# Designing a minibinder against a gamma-glutamylcyclotransferase family protein

How can a small helical protein grip a surface built largely from loops, where oily aromatic rings lie among charged side chains and exposed backbone? Covering a ring releases water and is usually favorable. Covering a polar group takes away its water partners, and the binder must either replace them or pay the cost.

This is the problem posed by our target, a gamma-glutamylcyclotransferase family protein from Myxococcota.

Target sequence: MTGQKNAPTRRTASRSNPRAREVEPHTRVFVYGTLLAGERNHHLLEGARLVLEARTQPTFTLYDFGGFPGMVPGGDHAVPGEVYEVDEPALAAMDRLEGHPRFYQRTSIGLEDGTTVQAYVLRPDQVSHLPIIPSGSWRARYKGTPP

Starting binder, 70 residues: QRRRRRRISLEEAIREHPEELSEEAAEFLRRHGAEPTKEEILNIIRALYNIAGSEEVSSAEEFLEFMREA

This is the structural model for those sequences.
């Protein structure tokens, strides 16, 4: 179960400056729930390069649907997760899994290091009936208060 | 006719189609890789009702159709 080291990617790493030339076919997506390494949906990222392990800015709240989490803008959680570089087919599969755009909204968020990535978030009205995960971490959902 | 109820209440929708709504929520959960529990089923029904538009919850039948497409 312990994750393997980053597998060699068969796709070219994004070395170009996408803003200055043309849009790269890869997107950086932050995952924090069932897509994490070792979690049940990680297979959708099998071919993607893990860029880094990171935390969001401490401006979110993580909620528990019982079998998967939802991250909502607002609050004080710095949600831990992983950033993957995904191609268009992988992004489409992730969008389908997450029910984007009807259920999760994929949008830009800030990480603690100041960089911006795509992530799947929910609105407050979608989660108003759910418990908060006190640790702010899906992997540590059975532990105490977040740091 | 359009001046009538724009949104059926969640309680009324569940009362009219309790088994079908539960099954659609269970299918939604399975599509998202989760094994449905009663608690998760109810959480999904509420979450989807909260994001549905007025026409999509104008009746229990419309809400059921919205859940099938989500």
């Amino acid at each position: 179960m312990t994750g393997q080291k980053n597998a060699p990617t068969r796709r070219t790493a994004s070395r170009s400056n996408p803003r200055a030339r043309e849009v790269e076919p890869h997107t950086r997506v932050f995952v924090y729930g069932t897509l994490l390494a070792g979690e049940r949906n990680h297979h959708l990222l099998e071919g993607a390069r893990l860029v880094l392990e990171a935390r969001t800015q401490p401006t979110f709240t993580l909620y528990d649907f019982g079998g998967f989490p939802g991250m909502v803008p607002g609050g004080d959680h710095a949600v831990p997760g992983e950033v993957y570089e995904v191609d268009e087919p992988a992004l489409a599969a992730m969008d389908r899994l997450e029910g984007h755009p009807r259920f999760y909204q994929r949008t830009s968020i800030g990480l603690e290091d100041g960089t911006t990535v795509q992530a799947y978030v929910l609105r407050p009205d979608q989660v108003s009936h759910l418990p908060i995960i006190p640790s702010g971490s899906w992997r540590a959902r059975y532990k105490g208060t977040p740091p | 006719q359009r001046r009538r109820r724009r949104r059926i209440s969640l309680e009324e929708a569940i009362r009219e189609h309790p088994e079908e709504l539960s099954e659609e929520a269970a299918e939604f959960l399975r599509r998202h890789g989760a094994e449905p529990t009663k608690e998760e089923i109810l959480n999904i029904i509420r979450a989807l009702y909260n994001i549905a538009g007025s026409e999509e919850v104008s009746s229990a039948e419309e809400f059921l159709e919205f859940m099938r497409e989500a």

All structures and outcomes here come from a computational model, so they are plausible predictions that no experiment has checked.

At the start, binder helix 2 lies against target F68, L97, E98 and F103, and the loop after it meets target R40. Binder helix 3 runs from target F65 toward D125, Q126 and H129, while helix 4 reaches target R102. Each mutant is made from the running best and compared with it.

## H to K at position 32 and L to F at position 48

Together, these swaps are predicted to stabilize the complex greatly. In helix 2, binder H32 rests against target E98 and hydrogen bonds to the backbone of L97. K32 instead forms a salt bridge with E98 and lies along F68 and L97. Its backbone keeps a hydrogen bond to target N41 and adds one to R40. Lysine suits such a place, having a hydrocarbon stem and a charged tip.

In helix 3, binder F48 touches target F103 as the leucine did, now with a ring of its own. Binder R31 also gains contact with target R96, and binder A47 with F103. We cannot divide the credit between the swaps, and both enter the running best.

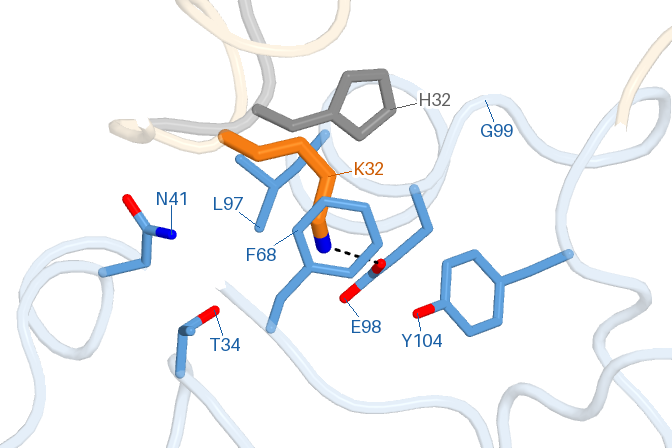
H to K at binder position 32, with the old side chain gray, the new one orange and target residues, including F68, L97 and E98, blue. Here and below, any dashes link polar atoms that lie close in one sampled model; the text counts only contacts that most of the models share.

## L to R at position 29

This mutant is predicted to destabilize the complex severely. Binder L29, in helix 2, lies against target F68. Arginine still reaches that ring and also touches G67, but it finds no salt bridge. Placing an unpaired charge on a hydrophobic patch is a likely cause. Other contacts loosen too, including that of binder I44 with target F65. Leucine stays.

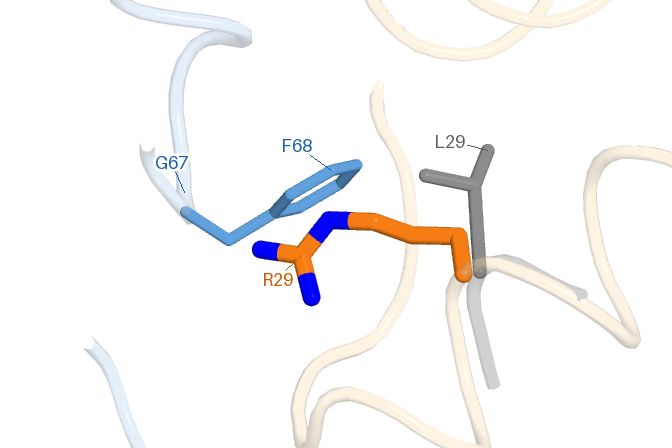
L to R at binder position 29, beside target G67 and F68.

## F to Y at position 66

Adding a hydroxyl to this helix 4 ring is predicted to stabilize the complex. Binder F66 simply leans on target R102. Y66 preserves that contact and adds hydrogen bonds, both from its own backbone and to the backbone of R102. Binder F48 now touches R102 as well. Tyrosine plausibly fits because it offers both a flat face and a polar group to the arginine residue. Y66 joins the running best.

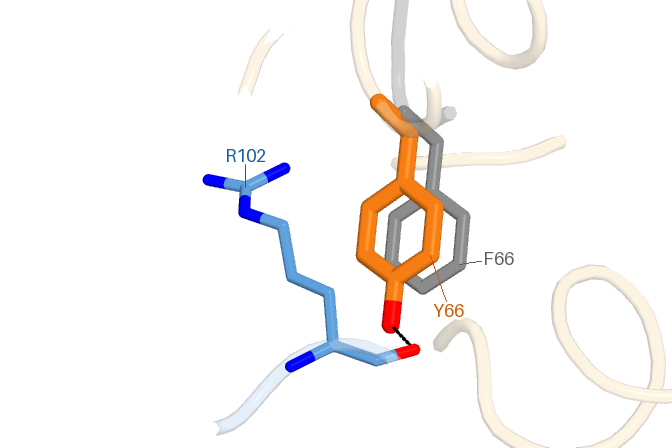
F to Y at binder position 66, next to target R102.

## R to E at position 46

Reversing this charge in helix 3 is predicted to destabilize the complex. Both the old arginine and the new glutamate lie against target H129, so the contacts do not explain the result. Arginine may cover the histidine ring better, or its charge may better suit the surroundings. The running best keeps R46.

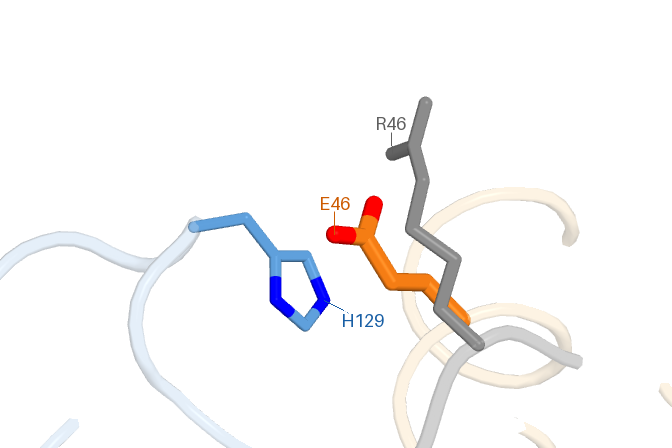
R to E at binder position 46, alongside target H129.

## R to T at position 46 and A to N at position 47

The prediction for this pair is a strongly destabilized complex. Binder T46 is much shorter than arginine and loses steady contact with target H129. Binder A47 sits among target F65, F103 and Q126, whereas N47 forms side-chain hydrogen bonds with Q126 but gives up F65. Farther along helix 3, binder N50 loses its hold on target D125.

A larger, polar residue between aromatic rings may displace the helix, although the threonine could also be responsible. Notice that new hydrogen bonds do not guarantee a better design. Neither swap is kept.

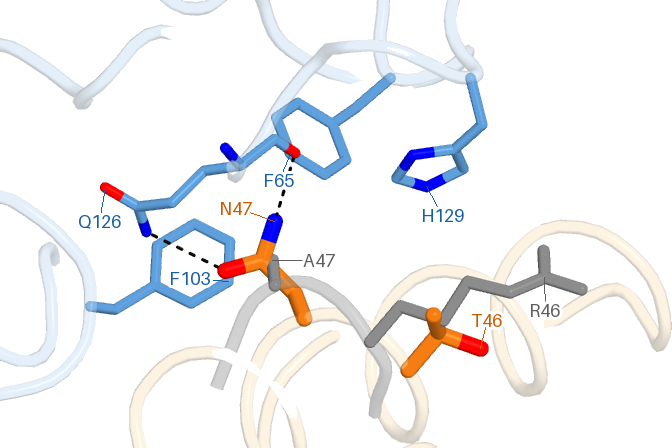
R to T at binder position 46 and A to N at position 47, with target F65, F103, Q126 and H129.

## F to L at position 28

Leucine here is predicted to destabilize the complex. Binder F28, in helix 2, spans target E98 and F103, but L28 reaches only F103. Binder K32 also parts from target L97, and binder A47 from F103. A new hydrogen bond from binder E40 to the backbone of target G67 evidently does not compensate. Leucine is hydrophobic too, so the likely shortfall is in size and shape. F28 remains.

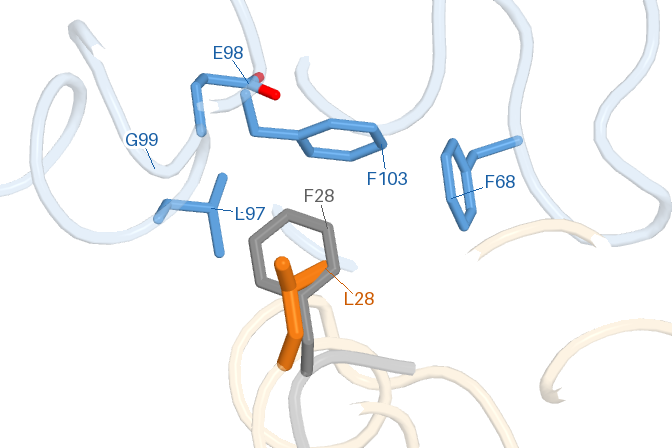
F to L at binder position 28, near target E98, G99 and F103.

## F to Y at position 28 and A to L at position 34

A large destabilization of the complex is predicted for this mutant. Binder Y28 retains the contacts with target E98 and F103 and adds a hydrogen bond to the E98 backbone. In the loop after helix 2, binder A34 only grazes target R40, G67 and F68, while L34 presses on them.

Meanwhile, the backbone of binder G33 loses its hydrogen bond to target R40, and binder F48 leaves target R102. The leucine may crowd the loop, or the hydroxyl may shift the ring at position 28. This mutant cannot distinguish those explanations, and both swaps are dropped.

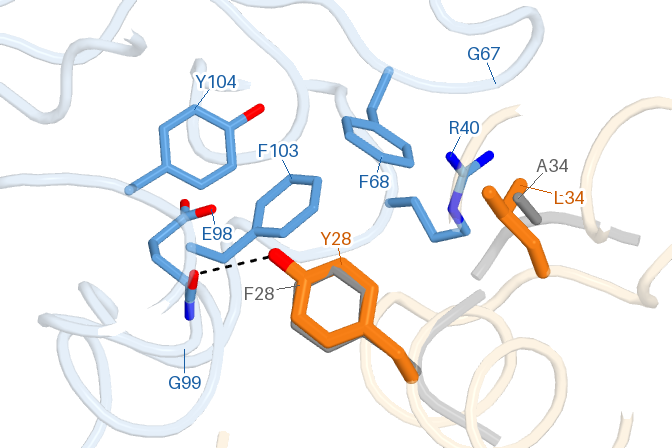
F to Y at binder position 28 and A to L at position 34, among target R40, G67, F68, E98 and F103.

## F to A at position 28

Removing the ring is predicted to destabilize the complex sharply. Binder A28 makes no lasting contact with the target, leaving E98 and F103 without this partner. Binder R31, K32 and A47 also lose contacts, which suggests that F28 helps seat its neighbors. Alanine fares worse than leucine, as we would expect if it leaves a larger gap. The running best is unchanged.

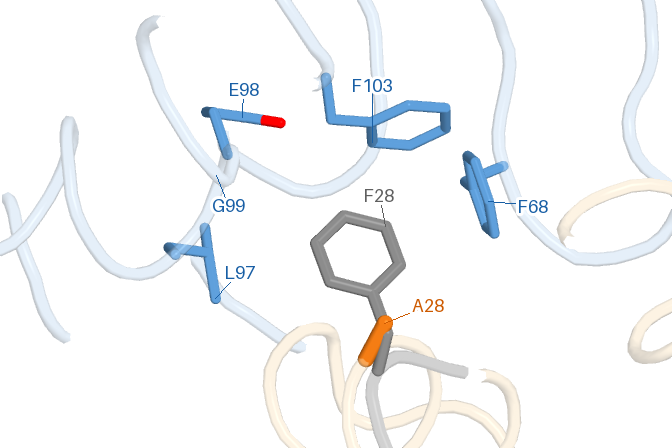
F to A at binder position 28, facing target E98 and F103.

## F to L at position 28 and Y to F at position 66

This combination is predicted to destabilize the complex. Binder L28 again touches target F103 but misses E98. Binder F66 stays against target R102 without the hydrogen bonds that tyrosine makes. The outcome agrees with the earlier single swaps at these positions, though it gives no clear sign that the penalties add up. F28 and Y66 both stay.

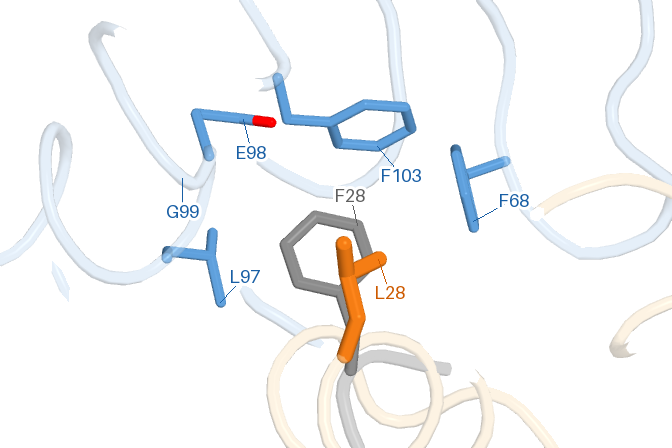
F to L at binder position 28, one of this mutant's two swaps, with target E98 and F103.

## N to A at position 50

Trimming this helix 3 side chain is predicted to stabilize the complex. Binder N50 touches target D125 and hydrogen bonds to its backbone. A50 gives up that bond but nestles against both D125 and Q126, and binder F28 gains contact with target G99. The gain comes even though binder K32 leaves target L97 and binder Y66 loses its bond to the R102 backbone.

Alanine favors helices more than asparagine does and has no polar side chain to strip of water. Either advantage could outweigh a hydrogen bond. A50 is carried forward.

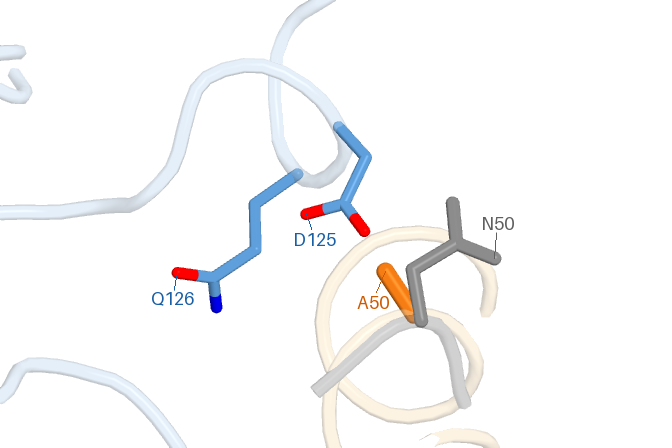
N to A at binder position 50, against target D125 and Q126.

## I to V at position 44

The predicted stability of the complex is essentially unchanged by this swap. Binder I44, in helix 3, touches target F65, F68 and F103. Valine, one carbon smaller, retains only F103. The lost contacts would suggest a penalty, so they do not account for the outcome. With nothing gained, the running best keeps isoleucine.

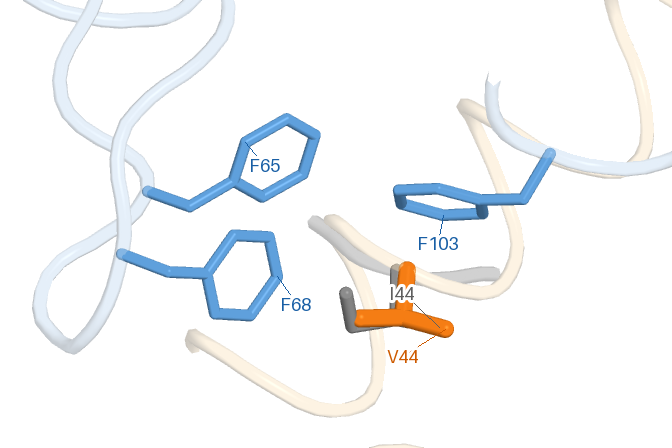
I to V at binder position 44, near target F65, F68 and F103.

## F to W at position 28

Enlarging the ring is predicted to destabilize the complex. Binder W28 touches target E98, G99 and F103, just as phenylalanine does. Elsewhere, binder Y66 regains a hydrogen bond to target R102, but binder E69 packs less closely there and binder R31 loses its bond to the backbone of target R96. The extra bulk may nudge the binder out of position. Since smaller residues also fare worse, phenylalanine seems to match the available space, and it stays.

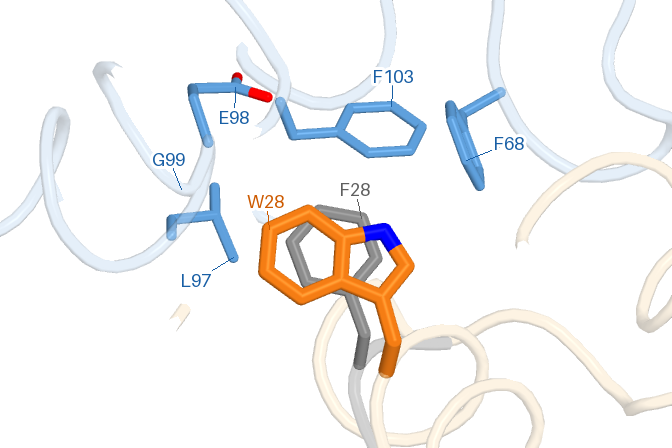
F to W at binder position 28, beside target E98, G99 and F103.

## R to Y at position 3 and V to E at position 57

These swaps are predicted to leave the complex about as stable as before. Both lie in binder loops, and neither position has steady contact with the target before or after, which probably explains the indifference. A hydrogen bond from binder Y66 to the backbone of target R102 reappears, with no evident benefit. Neither swap is adopted.

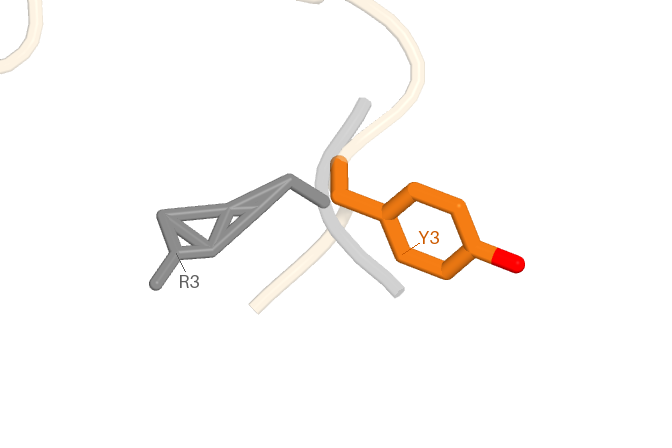
R to Y at binder position 3, with no target residue close enough to be drawn.

## A to V at position 34 and R to E at position 46

No appreciable change in stability is predicted for this pair. Binder A34 merely brushes target R40 and G67, whereas V34 sits against G67 and F68. Binder E46 keeps the contact with target H129 and this time also hydrogen bonds to it.

Recall that the glutamate alone was unfavorable in an earlier running best. The valine may offset it, or the new hydrogen bond may soften the penalty. Without testing valine alone we cannot say, and A34 and R46 remain.

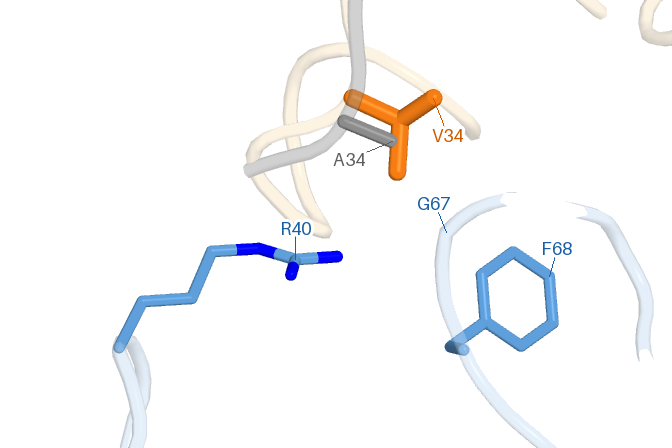
A to V at binder position 34, one of the two swaps, near target R40, G67 and F68.

## R to L at position 7

This swap is predicted to be about neutral for the complex. Position 7 lies in the binder's N-terminal loop, where neither arginine nor leucine settles against the target. Even a change from charged to oily seems to matter little without a partner. R7 is retained.

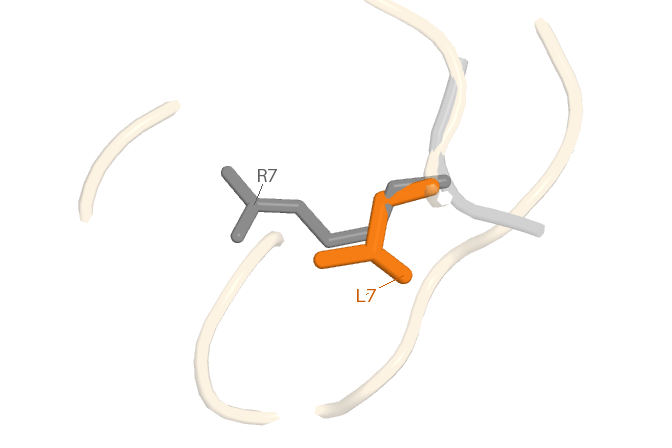
R to L at binder position 7, too far from the target for any of its residues to be drawn.

## K to F at position 32 and G to W at position 33

Introducing these aromatic residues is predicted to destabilize the complex drastically. In the running best, binder K32 pairs with target E98 and touches F68, while the backbone at positions 32 and 33 hydrogen bonds to target R40 and N41. The model cannot place F32 or W33 reliably, so we have no new contacts to interpret.

Phenylalanine cannot form the salt bridge, and tryptophan may not tolerate a tight turn that glycine allows at the end of a helix. Either could contribute, and both swaps are discarded.

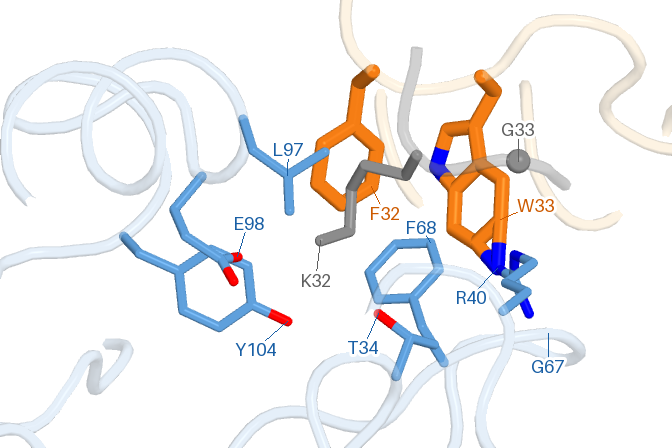
K to F at binder position 32 and G to W at position 33, with target R40, F68 and E98.

## The resulting design

The best design overall carries H to K at position 32, L to F at position 48, F to Y at position 66 and N to A at position 50. Its complex is predicted to be far more stable than the starting one, and the interface is modelled with confidence.

Final sequence: QRRRRRRISLEEAIREHPEELSEEAAEFLRRKGAEPTKEEILNIIRAFYAIAGSEEVSSAEEFLEYMREA

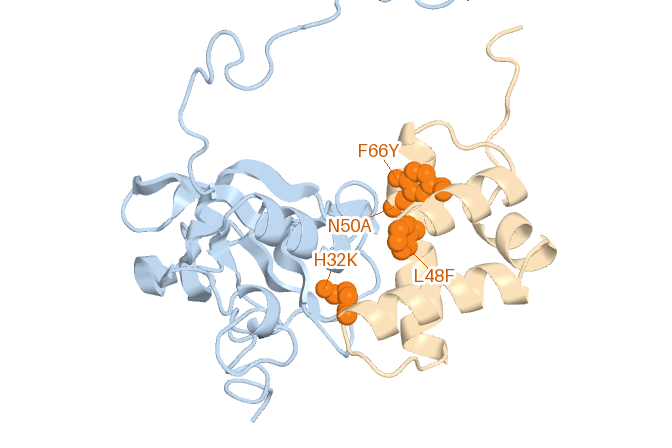
The whole final complex, with the target pale blue, the binder pale orange and the side chains that differ from the start as orange spheres.

## What this target wants from a binder

The predictions favor hydrophobic cover for target F65, F68 and F103, supplied by binder F28, L29, I44, A47 and F48. Position 28 is selective, preferring phenylalanine to leucine, alanine or tryptophan. Position 29 favors leucine over arginine, while position 44 tolerates valine.

Around these rings, the favored design gives polar groups suitable partners. Binder K32 pairs with target E98, although its benefit was never separated from that of F48. The backbone of binder K32 and G33 meets target R40 and N41. Binder E69 forms a salt bridge with target R102, and tyrosine is preferred beside it at position 66, though its hydrogen bonds come and go between models. Along helix 3, the predictions favor alanine at position 50, against target D125 and Q126, and give arginine the edge at position 46, against H129.

They argue against an unpaired charge beside target F68, large aromatics at binder positions 32 and 33 together, and combining threonine at 46 with asparagine at 47. The swaps tried at positions 3, 7 and 57, away from the interface, offer no predicted gain. Across the site, the model appears to reward side chains that fit the available space more consistently than it rewards extra hydrogen bonds.